Scientist: The target's very first residue, a methionine, sits where the antibody's heavy and light chains meet. This target is a regulatory protein from Streptosporangiales, possibly a single domain of it, and the binder is an Fv.

Target: MRNIPVDLSALTFVCVSPPRPKLVNQETGEVKTDRNGQTVFTVGLSAADAMGRVDLLNVAVVGDQSVTIGEVVTPVGLVAFPWEAVLGGEKRWGVAYRADRIAPVSAVAPPPASASSGSSDSSAAAGVA

Starting design: VH: EVQLVESGGGLVQPGGSLRLSCAASGFSFSGDFMSWVRQAPGKGLEWVASIWPEYGSTDYADSVKGRFTISADTSKNTAYLQMNSLRAEDTAVYYCARMDDIYHGMDLWGQGTLVTVSS VL: DIQMTQSPSSLSASVGDRVTITCRASQDIYRELAWYQQKPGKAPKLLIYSASRLDSGVPSRFSGSGSGTDFTLTISSLQPEDFATYYCQQGYDSPLTFGQGTKVEIK

Computed backbone of the complex, before any changes:
Amino acid sequence: MRNIPVDLSALTFVCVSPPRPKLVNQETGEVKTDRNGQTVFTVGLSAADAMGRVDLLNVAVVGDQSVTIGEVVTPVGLVAFPWEAVLGGEKRWGVAYRADRIAPVSAVAPPPASASSGSSDSSAAAGVA
Amino acid sequence: EVQLVESGGGLVQPGGSLRLSCAASGFSFSGDFMSWVRQAPGKGLEWVASIWPEYGSTDYADSVKGRFTISADTSKNTAYLQMNSLRAEDTAVYYCARMDDIYHGMDLWGQGTLVTVSS
Amino acid sequence: DIQMTQSPSSLSASVGDRVTITCRASQDIYRELAWYQQKPGKAPKLLIYSASRLDSGVPSRFSGSGSGTDFTLTISSLQPEDFATYYCQQGYDSPLTFGQGTKVEIK
């Protein structure tokens, strides 16, 4: 049992399956909740690297997520949890994923709190510094 | 009402066997880990074993590996610890605990069952 | 194996005191740390999970902080029911390991 924080800096994520409640009993429809009564959701993401390899992830997250299919997202706090088992003499394995939230990717410009920088050299750009 | 109830503890001679049970009620543990944690008299907590019943994934402390077997019967909402080749140093209160599959906190504990291994 | 070192091993304090207990992991465990309270003859009770998240029903005078290797449990104003033994536990990697415990006693 090992928790692996995922470095997101070289990956692009797209929502490919909308958030759905994680079920603990398929027949009754019982949903998984956390210790504070919030529903656990599963979100389907594609993860693409710079070499064009694409993996499909089912990411568990506490609380409803405002994300739709096709949206480019950041799975904040993404952790991979590899598991393995031996059932009936056969080895099985997989990776479970969790995140704190699924945030939309915004065009993140550095906030002006630390420095000013702009494409035009106006007094407004100098004031951002 | 969410609870765990251990049973099966008792006095056993060295080299003997016991089977502990952990009955869950008020939740389905197929989504979470179930763990056994023991505490020798006057000592701290020691993790013994965990099972993730959804996948059948198990893990053990080195001190019990090869002697103890954790299992679960999801239809009975019950986890088990089969303890073989018991030693005096296995004497402890044995707790079962639910461990959250997302954050891995042990957020629900049973009352514990005492295992005494003595000649 | 990841060793968890708690400090102090015991302490004496008065009701109303601010109590701080530290836990150090032998390697980076991210935020995969829990704190438990145990009273004599009782099962442990989860206080804090994921280093800083308060479990449901735990009084707000308890707080946790830290990431990586150094973690702290703080009780902002000690109450009579808080005299107990406290354990940290890493959930980062197997084997799961606990600190040795910190006994908080009445002064």

What holds them together?

Colleague: All structures and binding changes here are computed predictions, not laboratory measurements. Numbering is sequential along each chain, and I call the antibody's residues heavy or light. Heavy-chain aromatics cover target Met1, Phe81 and Trp83, while light CDR3 hydrogen-bonds to the target's N-terminal backbone. Acidic residues from both chains pair with target lysines and arginines.

Scientist: What happens with heavy p.Tyr55Ile + p.His104Asn and light p.Glu32Ile + p.Tyr49His?

Colleague: Predicted binding is much weaker than at the start. Heavy Ile55 still meets target Trp83, but heavy Asn104, in CDR3, gives up the hydrogen bond to target Asn3 and the contact with Phe81. Light Ile32 has no charge to pair with target Arg98.

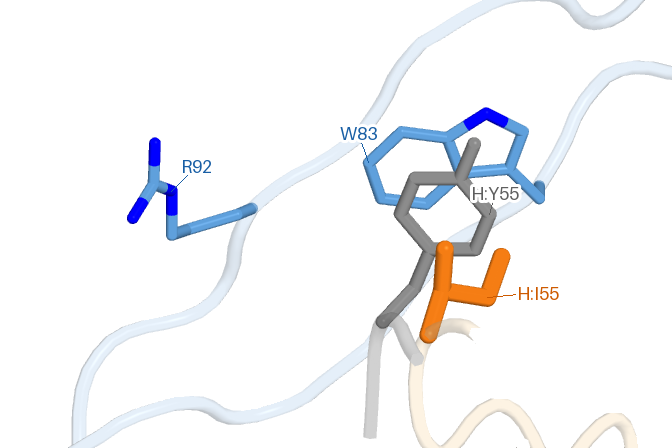
Heavy p.Tyr55Ile is shown with target Trp83 and Arg92, the old side chain gray, the new one orange and the target blue. Only one of the repeated predictions is pictured each time, with dashes for its possible hydrogen bonds; the text goes by what most predictions agree on, which may be fewer bonds.

Scientist: And heavy p.Phe33Ile + p.Gly56Asp with light p.Arg31Leu + p.Asp93Tyr?

Colleague: This mutant is a far poorer predicted binder. Heavy Ile33, in CDR1, no longer reaches target Phe81 and only grazes Met1. The light substitutions remove salt bridges to target Asp100 and Arg2, so both packing and charge pairing may contribute.

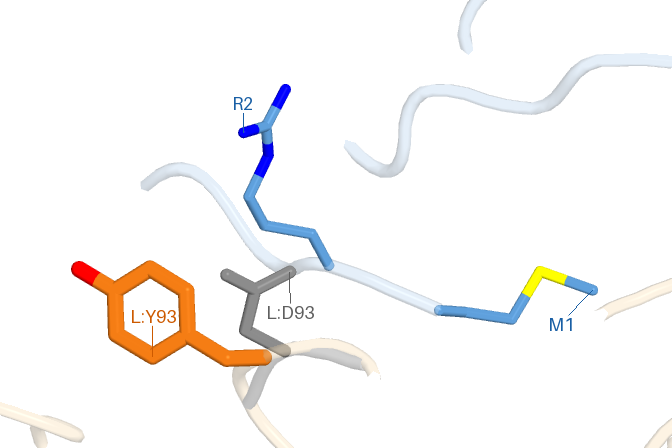
Light p.Asp93Tyr appears with target Met1 and Arg2.

Scientist: What about heavy p.Ser28Phe + p.Tyr103Ile?

Colleague: Predicted binding is far weaker. Neither original side chain makes much contact, and heavy Phe28 gains one with target Glu30. The cost may be indirect, since heavy Trp52 leaves target Trp83 and heavy His104 leaves target Phe81.

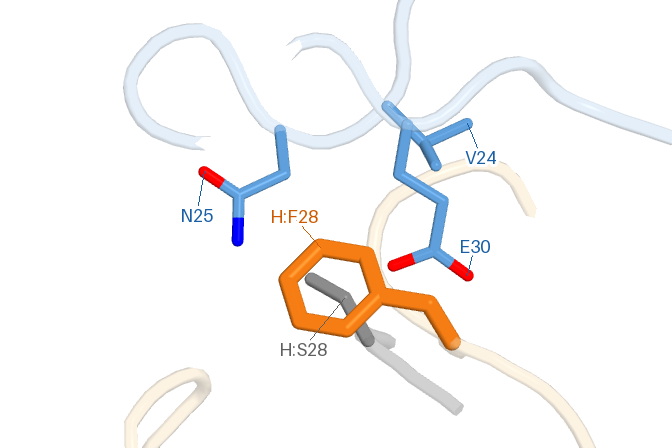
Heavy p.Ser28Phe is drawn with target Val24, Asn25 and Glu30.

Scientist: How does heavy p.Trp52Met with light p.Tyr92Leu fare?

Colleague: It is a much poorer predicted binder. Heavy Trp52, in CDR2, spans target Phe81 and Trp83, whereas methionine reaches only Phe81. Light Leu92 keeps its backbone hydrogen bonds to target Asn3 but loses the ring's packing. Broad aromatic surfaces may suit these places.

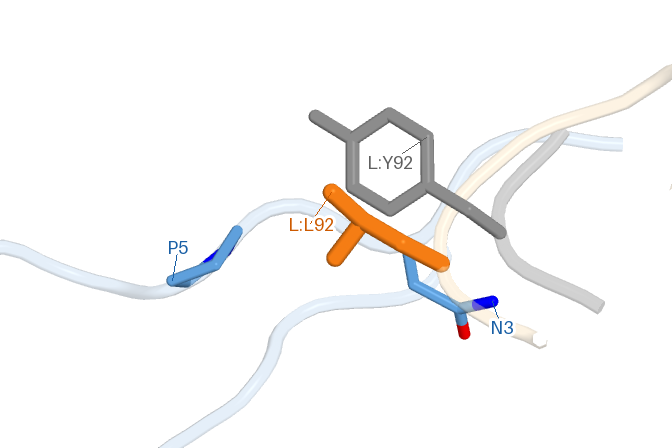
Light p.Tyr92Leu appears with target Asn3 and Pro5.

Scientist: And heavy p.Ser28Leu + p.Tyr55Trp?

Colleague: Predicted binding is much weaker. Heavy Tyr55 originally rests against target Trp83, but the mutant's placement is too uncertain for contacts to explain the result.

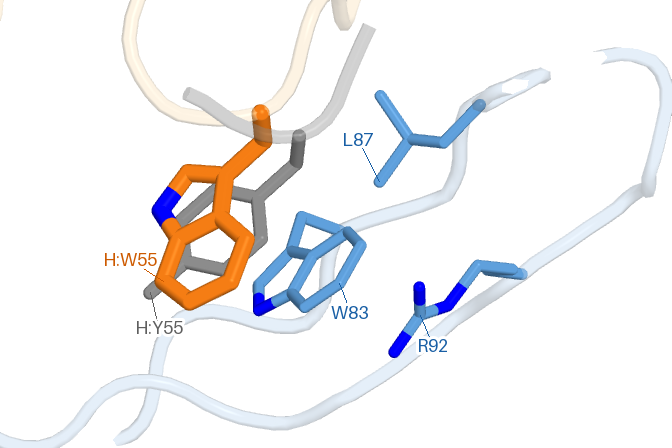
Heavy p.Tyr55Trp is shown with target Trp83, Leu87 and Arg92.

Scientist: What of heavy p.Tyr55His + p.Tyr103Trp?

Colleague: That is a better predicted binder, and it replaces the start as the running best. Heavy His55 preserves the contact with target Trp83. In CDR3, heavy Trp103 settles against target Asp34 and Val62, where tyrosine only skims the surface, and heavy Asp100 gains a salt bridge to target Lys32. The larger ring plausibly fills spare room, though neither substitution is tested alone.

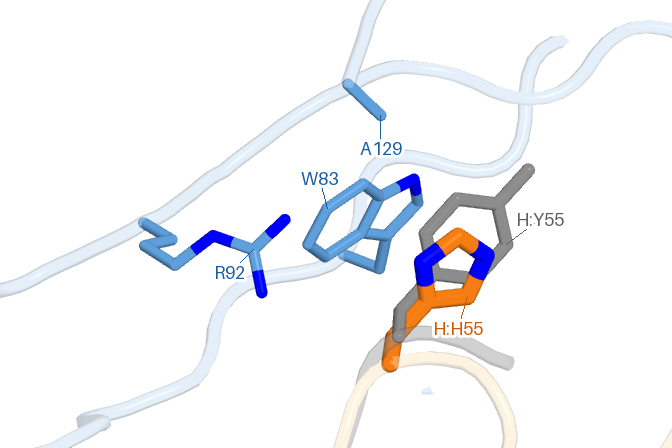
Heavy p.Tyr55His is drawn with target Trp83, Arg92 and Ala129.

Scientist: On that background, what do heavy p.Phe33Trp and light p.Arg31Gly do?

Colleague: They make predicted binding far weaker. Heavy Trp33 still covers target Met1 and Phe81. The visible losses are in light CDR1: glycine cannot form the salt bridge to target Asp100, and neighbouring light Tyr30 leaves target Val79.

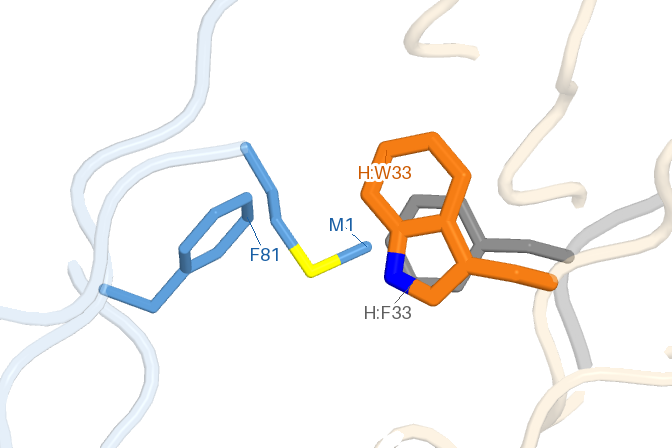
Heavy p.Phe33Trp appears with target Met1 and Phe81.

Scientist: And heavy p.Asp32Met + p.Ser57Arg + p.Arg98His with light p.Tyr92Trp?

Colleague: The mutant is a much poorer predicted binder. It lacks the heavy Asp32 carboxylate that pairs with target Lys32, but no reliable arrangement emerges, so the cause stays open.

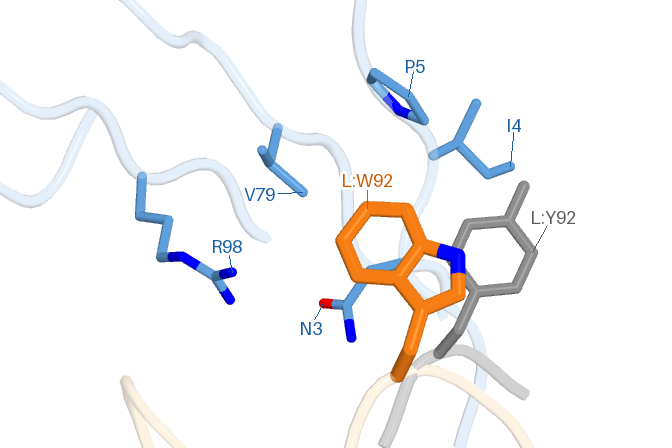
Light p.Tyr92Trp is shown with target Asn3, Ile4, Pro5, Val79 and Arg98.

Scientist: How about heavy p.Phe33Tyr + p.His55Gln with light p.Glu32Gln + p.Tyr92Asn?

Colleague: Predicted binding comes out far weaker. The replaced residues contact target Met1, Asn3, Phe81, Trp83 and Arg98, so much of the interface changes at once. The new contacts cannot be assigned with confidence.

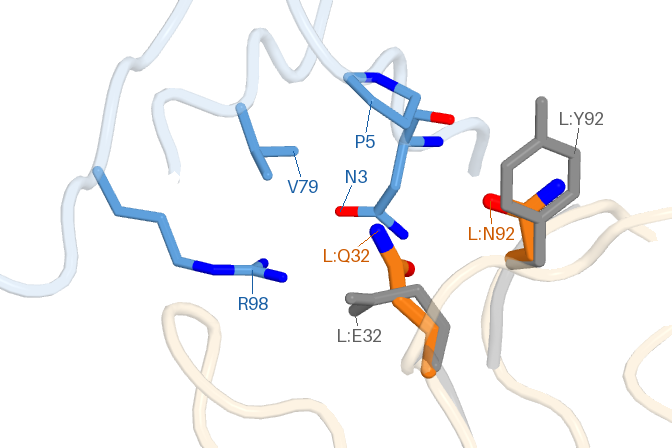
Light p.Glu32Gln + p.Tyr92Asn is overlaid on the earlier design's pose, with target Asn3, Pro5, Val79 and Arg98.

Scientist: What follows from heavy p.Ser57Gly + p.Ile102Tyr?

Colleague: A far poorer predicted binder. Heavy Gly57 loses the hydrogen bond to the backbone of target Glu84. Heavy Tyr102 keeps hold of target Arg98 but trades Lys22 and Lys32 for Val40 and Ala60. The antibody shifts, perhaps to accommodate the ring, and heavy His104 leaves target Phe81.

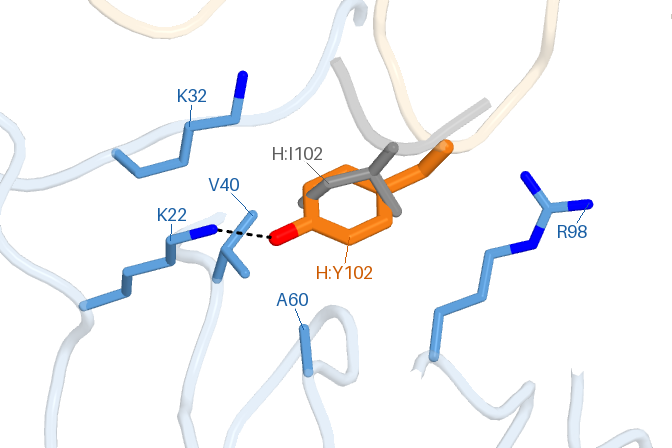
Heavy p.Ile102Tyr appears with target Lys22, Lys32, Val40, Ala60 and Arg98.

Scientist: And heavy p.Gly31Leu + p.Ser57Ala?

Colleague: Predicted binding is stronger, and both substitutions join the running best. Heavy Gly31, in CDR1, has no stable contact, whereas leucine lies against target Lys22, Val24 and Lys32. Lysine's long hydrocarbon stem can suit a nonpolar partner. That gain may outweigh the hydrogen bond to target Glu84 that heavy Ala57 forfeits.

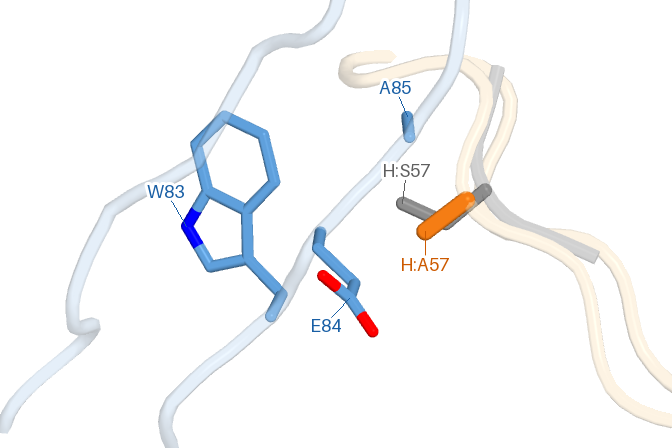
Heavy p.Ser57Ala is drawn with target Trp83, Glu84 and Ala85.

Scientist: What about heavy p.Thr58Ile + p.Met99Lys + p.Asp101Glu with light p.Gly91Val?

Colleague: This is a better predicted binder, so all four carry forward. The longer heavy Glu101 keeps the salt bridges to target Lys22 and Lys32 and adds packing against the latter. Light Val91 retains the backbone hydrogen bond to target Asn3, while heavy Ile58 and Lys99 make little or no contact. Other contacts come and go, leaving the credit unclear.

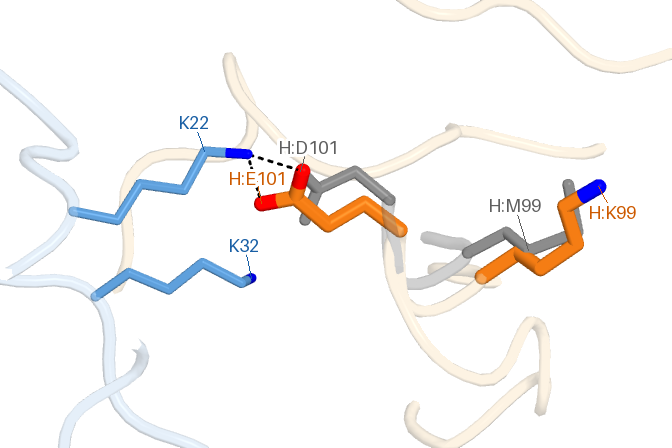
Heavy p.Met99Lys + p.Asp101Glu is shown with target Lys22 and Lys32.

Scientist: And light p.Glu32Val + p.Ser56Thr + p.Val91Thr + p.Tyr92His?

Colleague: Predicted binding is much weaker than for the running best. Contacts with target Asn3 survive, but target Arg98 loses its salt bridge to light Glu32 and its hydrogen bond to heavy Ile102's backbone. Its new pairing with heavy Glu101 apparently does not compensate.

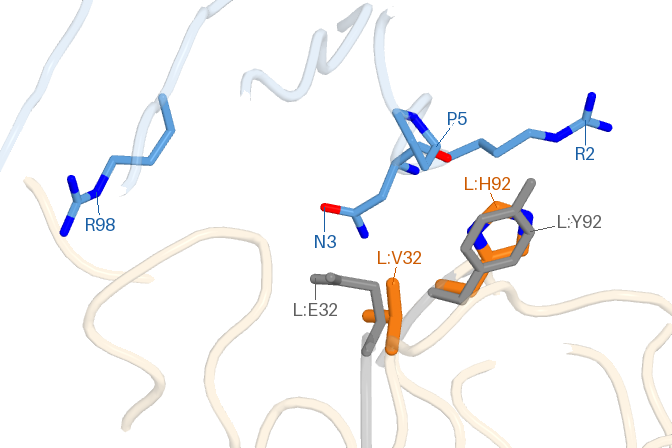
Light p.Glu32Val + p.Tyr92His appears with target Arg2, Asn3, Pro5 and Arg98.

Scientist: How does heavy p.Ser30Thr + p.Phe33Tyr + p.Asp59Glu + p.Asp107Gly compare?

Colleague: It is a far poorer predicted binder. Heavy Thr30 and Glu59 behave like their predecessors. However, heavy Tyr33 contacts target Met1 instead of Phe81, heavy Gly107 nearly lets go of target Arg35, and heavy Glu101 separates from target Lys32.

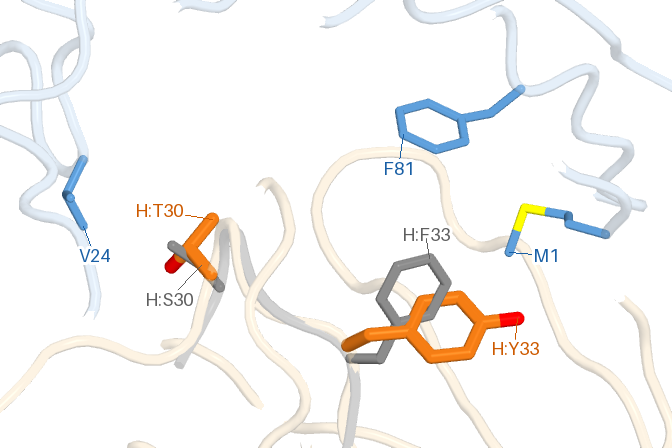
Heavy p.Ser30Thr + p.Phe33Tyr is drawn with target Met1, Val24 and Phe81.

Scientist: And heavy p.Ser28Gly + p.Arg98Gly + p.Glu101Tyr with light p.Val91Phe?

Colleague: Predicted binding is far weaker, despite removing a likely repulsion between heavy Arg98 and target Arg35. Heavy Tyr101 abandons the target's lysines for Val40, Val62 and Arg98. The antibody moves, and heavy Leu31 loses its packing too.

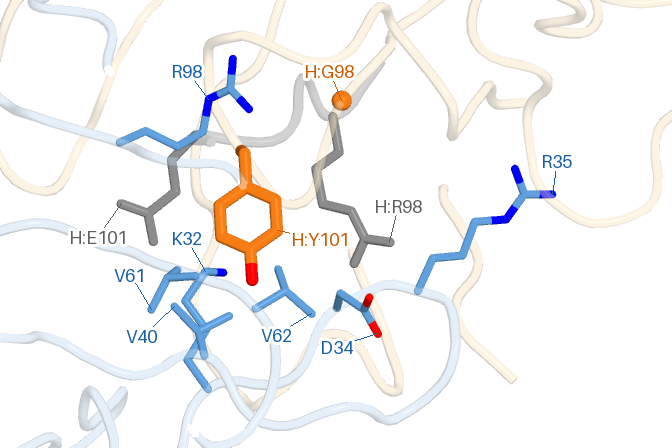
Heavy p.Arg98Gly + p.Glu101Tyr appears with target residues including Lys32, Arg35, Val40, Val62 and Arg98.

Scientist: What about heavy p.Ser30Arg + p.Glu101Met?

Colleague: Predicted binding is essentially unchanged, and the running best stays. Heavy Met101 lies against target Lys22 and Lys32 without salt bridges, while heavy Arg30 adds hydrogen bonds to the backbone of target Leu23 and Val24. Heavy Glu54 also pairs with target Lys22, so gains may offset losses.

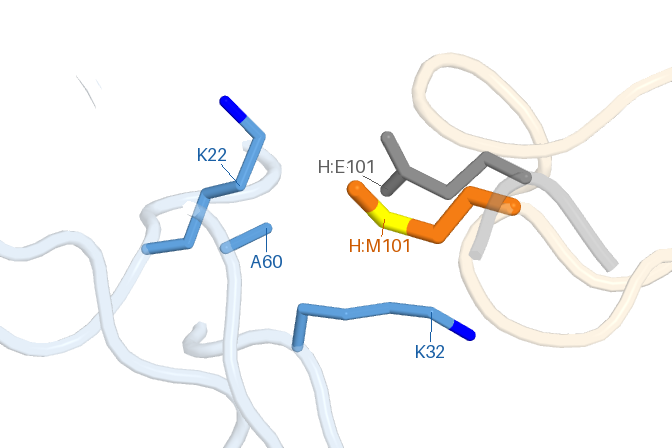
Heavy p.Glu101Met is shown with target Lys22, Lys32 and Ala60.

Scientist: Which design is best overall?

Colleague: The one carrying heavy p.Gly31Leu + p.Tyr55His + p.Ser57Ala + p.Thr58Ile + p.Met99Lys + p.Asp101Glu + p.Tyr103Trp and light p.Gly91Val. It is a far better predicted binder than the start, with a confidently modelled interface.

Final design: VH: EVQLVESGGGLVQPGGSLRLSCAASGFSFSLDFMSWVRQAPGKGLEWVASIWPEHGAIDYADSVKGRFTISADTSKNTAYLQMNSLRAEDTAVYYCARKDEIWHGMDLWGQGTLVTVSS VL: DIQMTQSPSSLSASVGDRVTITCRASQDIYRELAWYQQKPGKAPKLLIYSASRLDSGVPSRFSGSGSGTDFTLTISSLQPEDFATYYCQQVYDSPLTFGQGTKVEIK

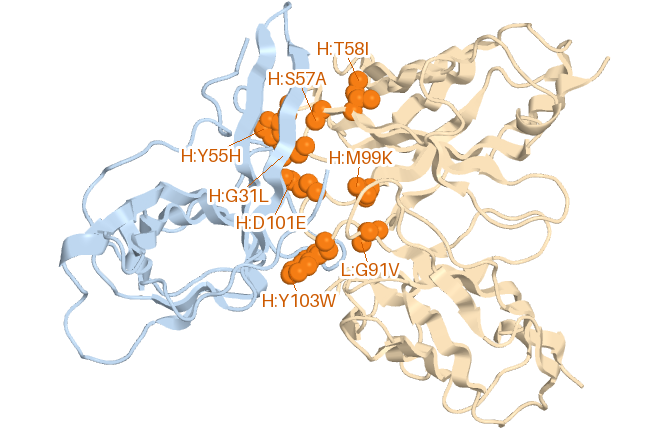
The final complex shows the target in pale blue, the binder in pale orange and the changed side chains as orange spheres.

Scientist: So what does this target want from a binder?

Colleague: The predictions favor rings at heavy Phe33, Trp52, His55 and His104 over target Phe81 and Trp83, with light Tyr92 and its neighbours following the target's N-terminus. They favor complementary charges too: light Glu32 for target Arg98, light Arg31 for target Asp100, and light Asp93 for target Arg2. Around target Lys22 and Lys32, nonpolar heavy Leu31 accompanies acidic heavy Asp32 and Glu101, although methionine is tolerated at heavy 101 alongside heavy Arg30. Heavy Ile102 and Trp103 supply bulk against target Arg98.

The predictions disfavor mutants that remove those light-chain charges, replace heavy Phe33 or light Tyr92, or put tyrosine at heavy 101 or 102. Because every mutant combines substitutions, each single-position preference remains an inference.